# Mutating an antibody Fv against the NAC1 BEN domain

The target is the BEN domain of human nucleus accumbens-associated protein 1 (NAC1).

Target sequence: GTNVYITRAQLMNCHVSAGTRHKVLLRRLLASFFDRNTLANSCGTGIRSSTNDPRRKPLDSRVLHAVKYYCQNFAPNFKESEMNAIAADMCTNARRVV

Starting Fv, with heavy (H:) and light (L:) chains each numbered sequentially: VH: QVQLQESGPGLVKPSETLSLTCTVSGFSISDSVWHWVRQAPGKGLEWLGVIDDDGDTNYNTPFTSRLTISVDTSKNQFSLKLSSVTAADTAVYYCAREDEGALDHWGQGTLVTVSS VL: EIVLTQSPDFQSVTPKEKVTITCRASQSVFIFIHWYQQKPDQSPKLLIKHSSTLESGIPSRFSGSGSGTDFTLTINSLEAEDAATYYCQQVSSSTLTFGQGTKLEIK

Every structure and effect on binding described here comes from calculation, not experiment.

## Variant 1: H:E98Q/H:E100Y

H:E98Q/H:E100Y is predicted to weaken binding relative to the starting design. In CDR-H3, H:Glu98 originally hydrogen-bonds to the side chain and backbone of target Thr20, while H:Glu100 lies against target Val16 and Ser17. A neutral amide may accept those bonds less well, but the variant's pose is too uncertain to tell.

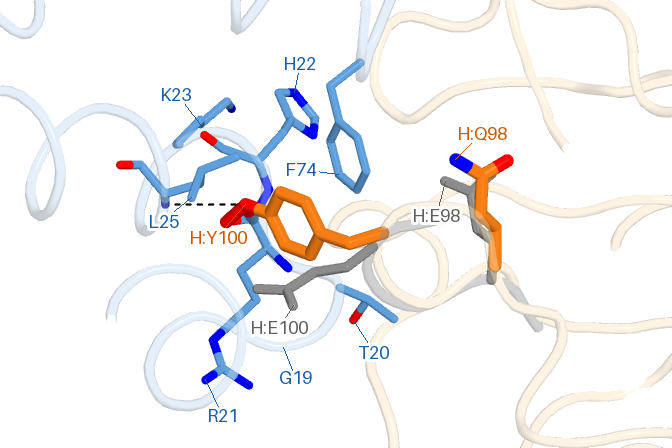
H:E98Q/H:E100Y near target Thr20, Arg21 and His22, with the old binder overlaid on the new pose, old side chains gray, new ones orange and target residues blue. In every panel, a dashed line is a polar contact in that particular model; the text goes by what most predictions agree on, which may be fewer bonds.

## Variant 2: H:E100M/L:I31F

H:E100M/L:I31F underperforms the start in silico. Methionine removes the charge beside target Val16 and Ser17, and phenylalanine enlarges the CDR-L1 residue that touches target Met12. The ring may be too bulky, though no reliable binding mode emerges to show this.

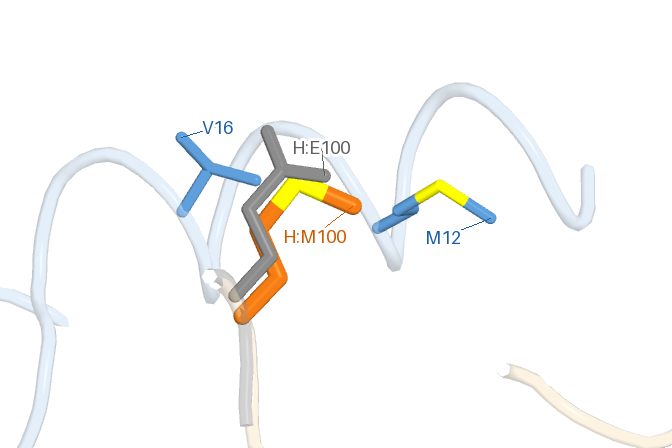
H:E100M with target Met12 and Val16, the old binder overlaid on the new pose.

## Variant 3: H:V33H/H:D56E

The calculation disfavors H:V33H/H:D56E. At the start, H:Val33 in CDR-H1 rests against target Arg21, and H:Asp56 in CDR-H2 touches target His22 and forms a salt bridge with target Lys23. Both replacements are larger and might disturb that fit, but their contacts cannot be assigned confidently.

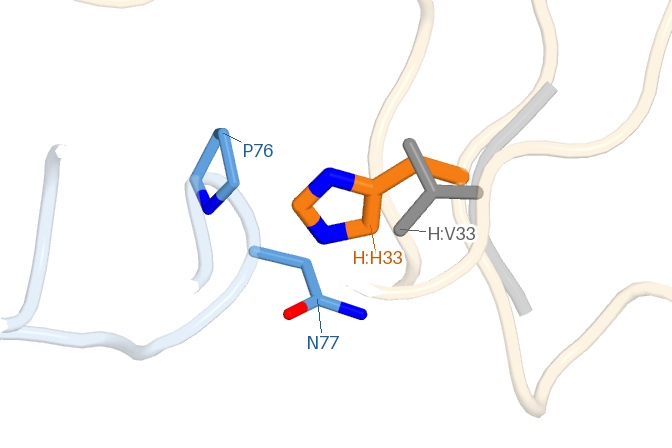
H:V33H with target Pro76 and Asn77, the old binder superposed on the new pose.

## Variant 4: H:D53I/L:S94T

H:D53I/L:S94T is computed to be unfavorable. Isoleucine cannot keep the salt bridge from H:Asp53 in CDR-H2 to target Arg21. Threonine adds a branch in CDR-L3, where L:Ser94 hydrogen-bonds to the backbone of target Phe74. Either could matter, and the modelled complex is too doubtful to decide.

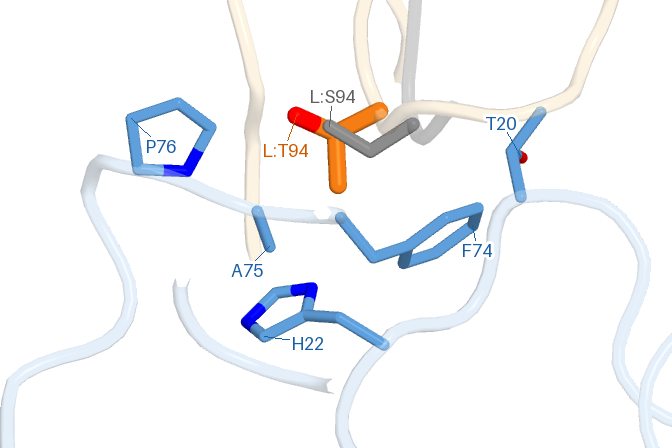
L:S94T with target His22, Phe74, Ala75 and Pro76.

## Variant 5: H:D52S/H:E100W

Weaker binding is predicted for H:D52S/H:E100W. H:Asp52 in CDR-H2 only grazes target Arg21, although its charge may complement the arginine. Tryptophan brings a large ring to the position facing target Val16 and Ser17. The variant has no dependable pose, so the cause stays open.

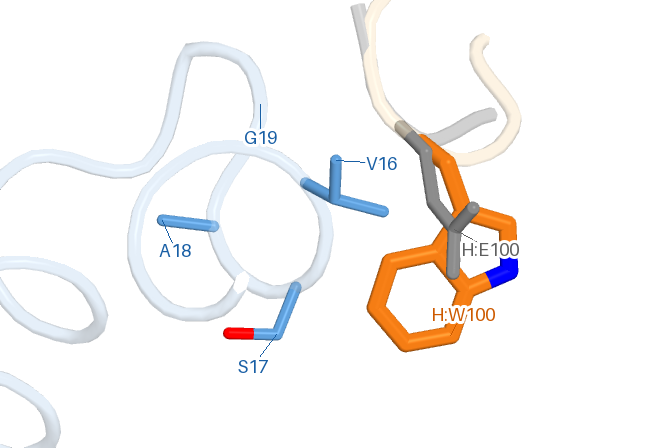
H:E100W with target Val16, Ser17, Ala18 and Gly19.

## Variant 6: L:H50V/L:S93F

L:H50V/L:S93F is disfavored by the calculation. It shrinks L:His50, which contacts target Val16 from CDR-L2, and enlarges L:Ser93, which brushes target Phe74 from CDR-L3. Greater hydrophobicity might seem to suit these nonpolar partners, but the model finds no convincing placement.

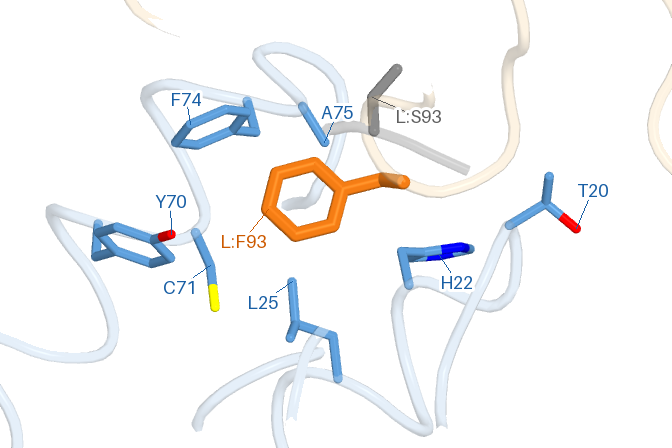
L:S93F with target Tyr70, Phe74 and Ala75, the old binder overlaid on the new pose.

## Variant 7: H:V33D/H:E98S

In silico, H:V33D/H:E98S underperforms, leaving the start as the best design so far. Aspartate could in principle pair with target Arg21, which H:Val33 touches, but serine is probably too short to reproduce the hydrogen bonds from H:Glu98 to target Thr20. The uncertain pose confirms neither idea.

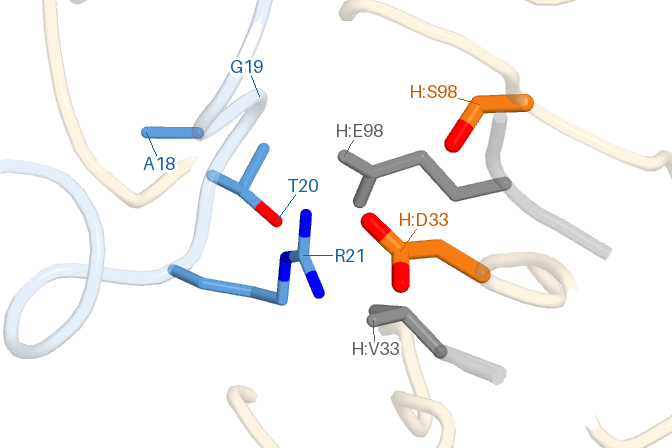
H:V33D/H:E98S with target Gly19, Thr20 and Arg21.

## Variant 8: H:E100R/L:F32L

H:E100R/L:F32L is predicted to strengthen binding greatly and becomes the best design so far. H:Arg100 touches target Val16 and Ser17 as glutamate did, despite the reversed charge. In CDR-L1, L:Leu32 keeps the contact with target His15 and gives up the one with target Met12. A smaller, more flexible side chain may sit more comfortably against this helix, but the contacts alone do not explain so large a gain. Both mutations are carried forward.

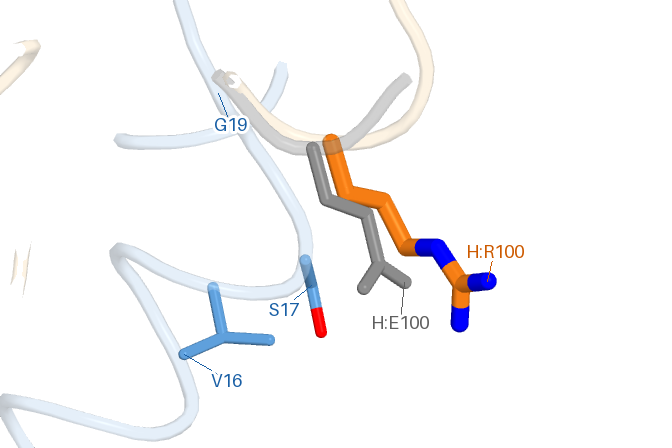
H:E100R with target Val16, Ser17 and Gly19.

## Variant 9: L:L32Y/L:V91L

L:L32Y/L:V91L is computed to be strongly unfavorable against variant 8. Before the change, L:Leu32 meets target His15 and L:Val91 in CDR-L3 meets target Thr20. Both side chains grow, so crowding is plausible, although the new arrangement is unresolved.

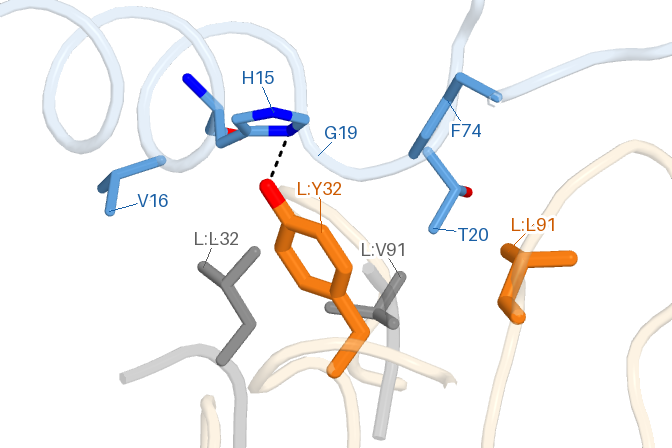
L:L32Y/L:V91L with target His15, Val16, Thr20 and Phe74.

## Variant 10: H:E98Q/L:L32H

The calculation heavily disfavors H:E98Q/L:L32H and yields no trustworthy pose. The pair neutralizes the carboxylate bonded to target Thr20 and replaces the leucine beside target His15 with a polar ring. Every variant replacing H:Glu98 has lost ground, though always with a second mutation present.

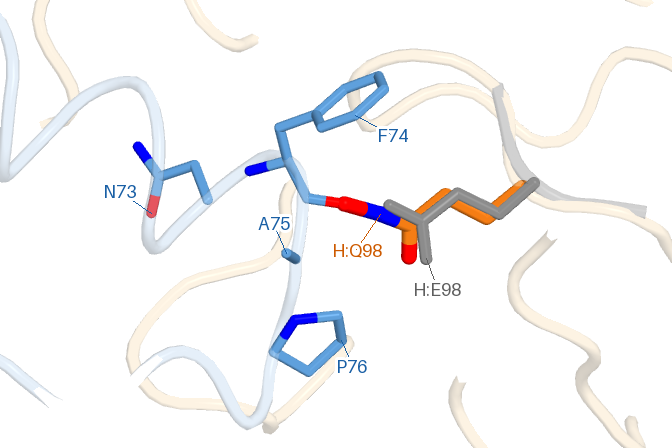
H:E98Q with target Asn73, Phe74, Ala75 and Pro76, the old binder superposed on the new pose.

## Variant 11: L:F30W/L:S93N

L:F30W/L:S93N underperforms variant 8 in silico. In CDR-L1, L:Trp30 retains the phenylalanine's contacts with target Leu11 and Met12 and adds target His15, while L:Asn93 only skims target Asn73 and Phe74. Elsewhere, L:Ser94 trades a hydrogen bond to the backbone of target Phe74 for one to that of target Thr20, and H:Arg100 loses its packing against target Ser17. These shifts may outweigh the larger ring's extra reach.

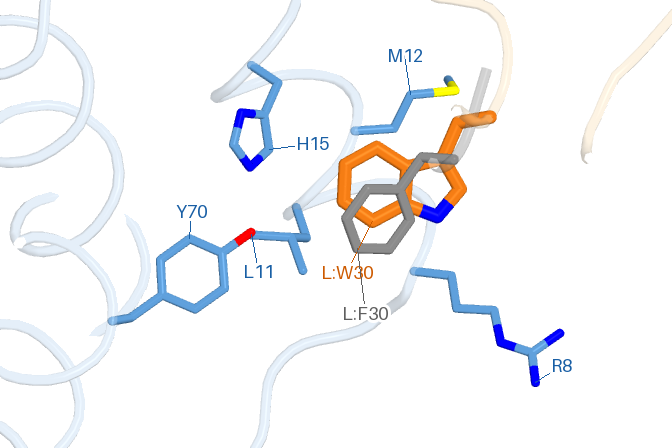
L:F30W with target Leu11, Met12, His15 and Tyr70.

## Variant 12: H:R100E/L:S94Q

H:R100E/L:S94Q leaves predicted binding about unchanged, and variant 8 stays the best design so far. H:Glu100 packs against target Ser17 but not Val16. L:Gln94 keeps the main-chain bond to target Phe74, while its longer side chain bonds to target His22 and the Thr20 backbone instead of the Phe74 backbone. H:Asp56 also gains a hydrogen bond to target His22, and L:Phe30 and L:Ile31 reach target Arg8 and Val16, respectively. The added contacts bring no net benefit, perhaps because burying polar groups has a cost.

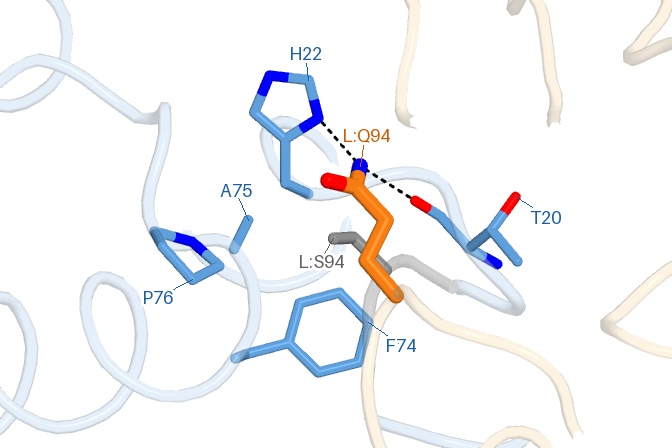
L:S94Q with target Thr20, His22, Phe74 and Ala75.

## Variant 13: H:S28P/L:F30M/L:S92G

H:S28P/L:F30M/L:S92G is favored by the calculation and replaces variant 8 as the best design so far. L:Met30 contacts target Leu11 and His15, where phenylalanine met Leu11 and Met12, so its flexible chain may follow the helix better. L:Gly92 in CDR-L3 loses serine's faint contact with target His15 and still grazes target Phe74. Neither H:Ser28 nor H:Pro28 in CDR-H1 makes a lasting target contact. Proline and glycine could act through loop shape, and no single mutation can be credited.

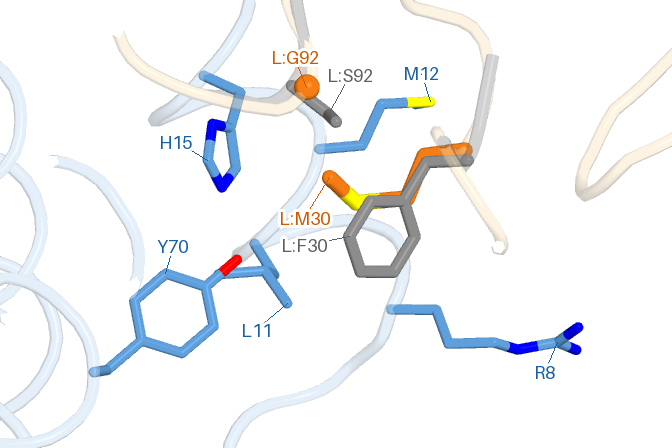
L:F30M/L:S92G with target Leu11, Met12, His15 and Tyr70.

## Variant 14: L:S94A/L:T95L

L:S94A/L:T95L outperforms variant 13 in silico, and both mutations are kept. L:Ala94 loses the hydroxyl's hydrogen bond but preserves the main-chain bond to target Phe74 and the packing against target Phe74 and Ala75. L:Leu95 reaches target Pro76, whereas threonine had no stable partner, so wider nonpolar contact may explain the gain. CDR-H2 also engages further: H:Asp52 packs against target Arg21, H:Asp56 against target Lys23, and H:Asn58 hydrogen-bonds to target His22.

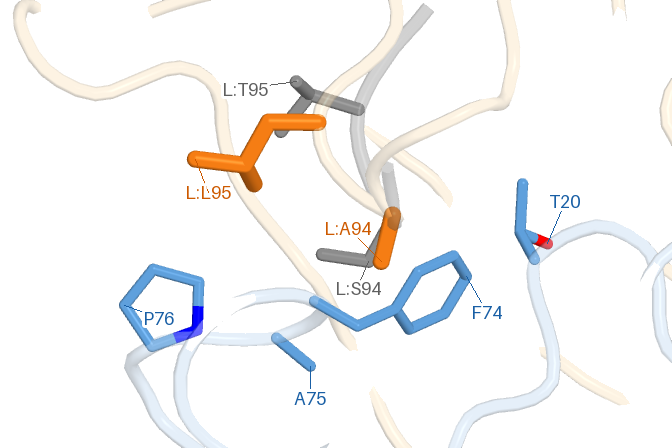
L:S94A/L:T95L with target Thr20, Phe74, Ala75 and Pro76.

## Variant 15: H:D31E/H:R100E

H:D31E/H:R100E is computed to be roughly neutral against variant 14 and is not adopted. Neither acid at H:31 in CDR-H1 touches the target consistently. H:Arg100 by now only brushes target Val16, Ser17 and Gly19, and glutamate packs against Val16. Together with variant 12, this suggests that the sign of the charge matters little here and that L:F32L may account for more of variant 8's gain, though it is never tested alone.

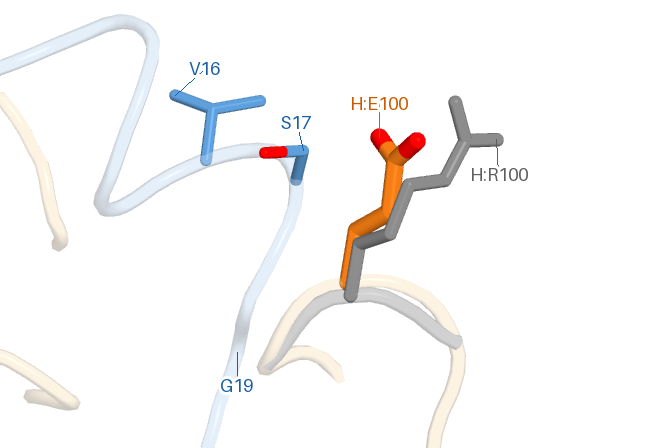
H:R100E with target Val16, Ser17 and Gly19.

## The resulting design

Variant 14 is the best overall, carrying H:S28P/H:E100R/L:F30M/L:F32L/L:S92G/L:S94A/L:T95L. It is predicted to bind far more strongly than the start, and its interface is modelled with confidence.

Final sequence: VH: QVQLQESGPGLVKPSETLSLTCTVSGFPISDSVWHWVRQAPGKGLEWLGVIDDDGDTNYNTPFTSRLTISVDTSKNQFSLKLSSVTAADTAVYYCAREDRGALDHWGQGTLVTVSS VL: EIVLTQSPDFQSVTPKEKVTITCRASQSVMILIHWYQQKPDQSPKLLIKHSSTLESGIPSRFSGSGSGTDFTLTINSLEAEDAATYYCQQVGSALLTFGQGTKLEIK

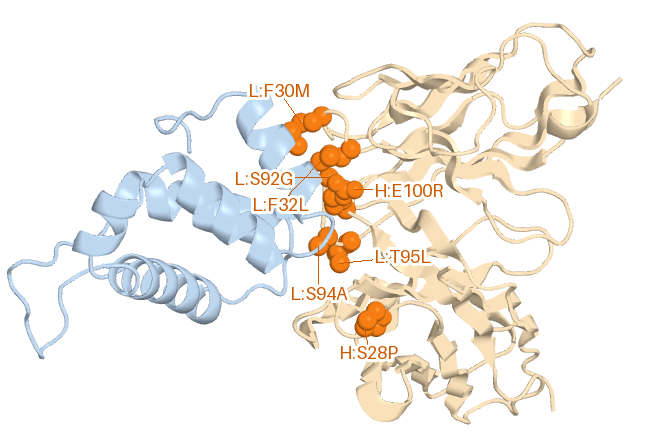
The final complex, with the target pale blue, the binder pale orange and side chains that differ from the start as orange spheres.

## What this target wants from a binder

Along the target helix bearing Leu11, Met12, His15 and Val16, the predictions favor medium-sized nonpolar side chains: L:Met30, L:Ile31 and L:Leu32, with L:His50 alongside. At target Phe74 to Pro76, they favor hydrogen bonds to the Phe74 backbone from L:Ser93 and the main chain of L:Ala94, plus nonpolar packing from L:Leu95. A hydroxyl at L:94 appears dispensable.

Around target Thr20 to Lys23, the favored partners are mostly acidic or polar. H:Glu98 hydrogen-bonds to Thr20, H:Asp52 meets Arg21, H:Asn58 bonds to His22, and H:Asp56 pairs with Lys23, despite lying near the like-charged target Glu82. Compact H:Val33 and L:Val91 supply packing. Nearby, H:100 accepts arginine or glutamate.

The calculations disfavor variants that put new rings at L:30 to L:32, place tyrosine, methionine or tryptophan at H:100, or replace H:Val33, H:Glu98 or the CDR-H2 acids tested. Because all mutations come in combination, these preferences are inferred trends rather than isolated effects.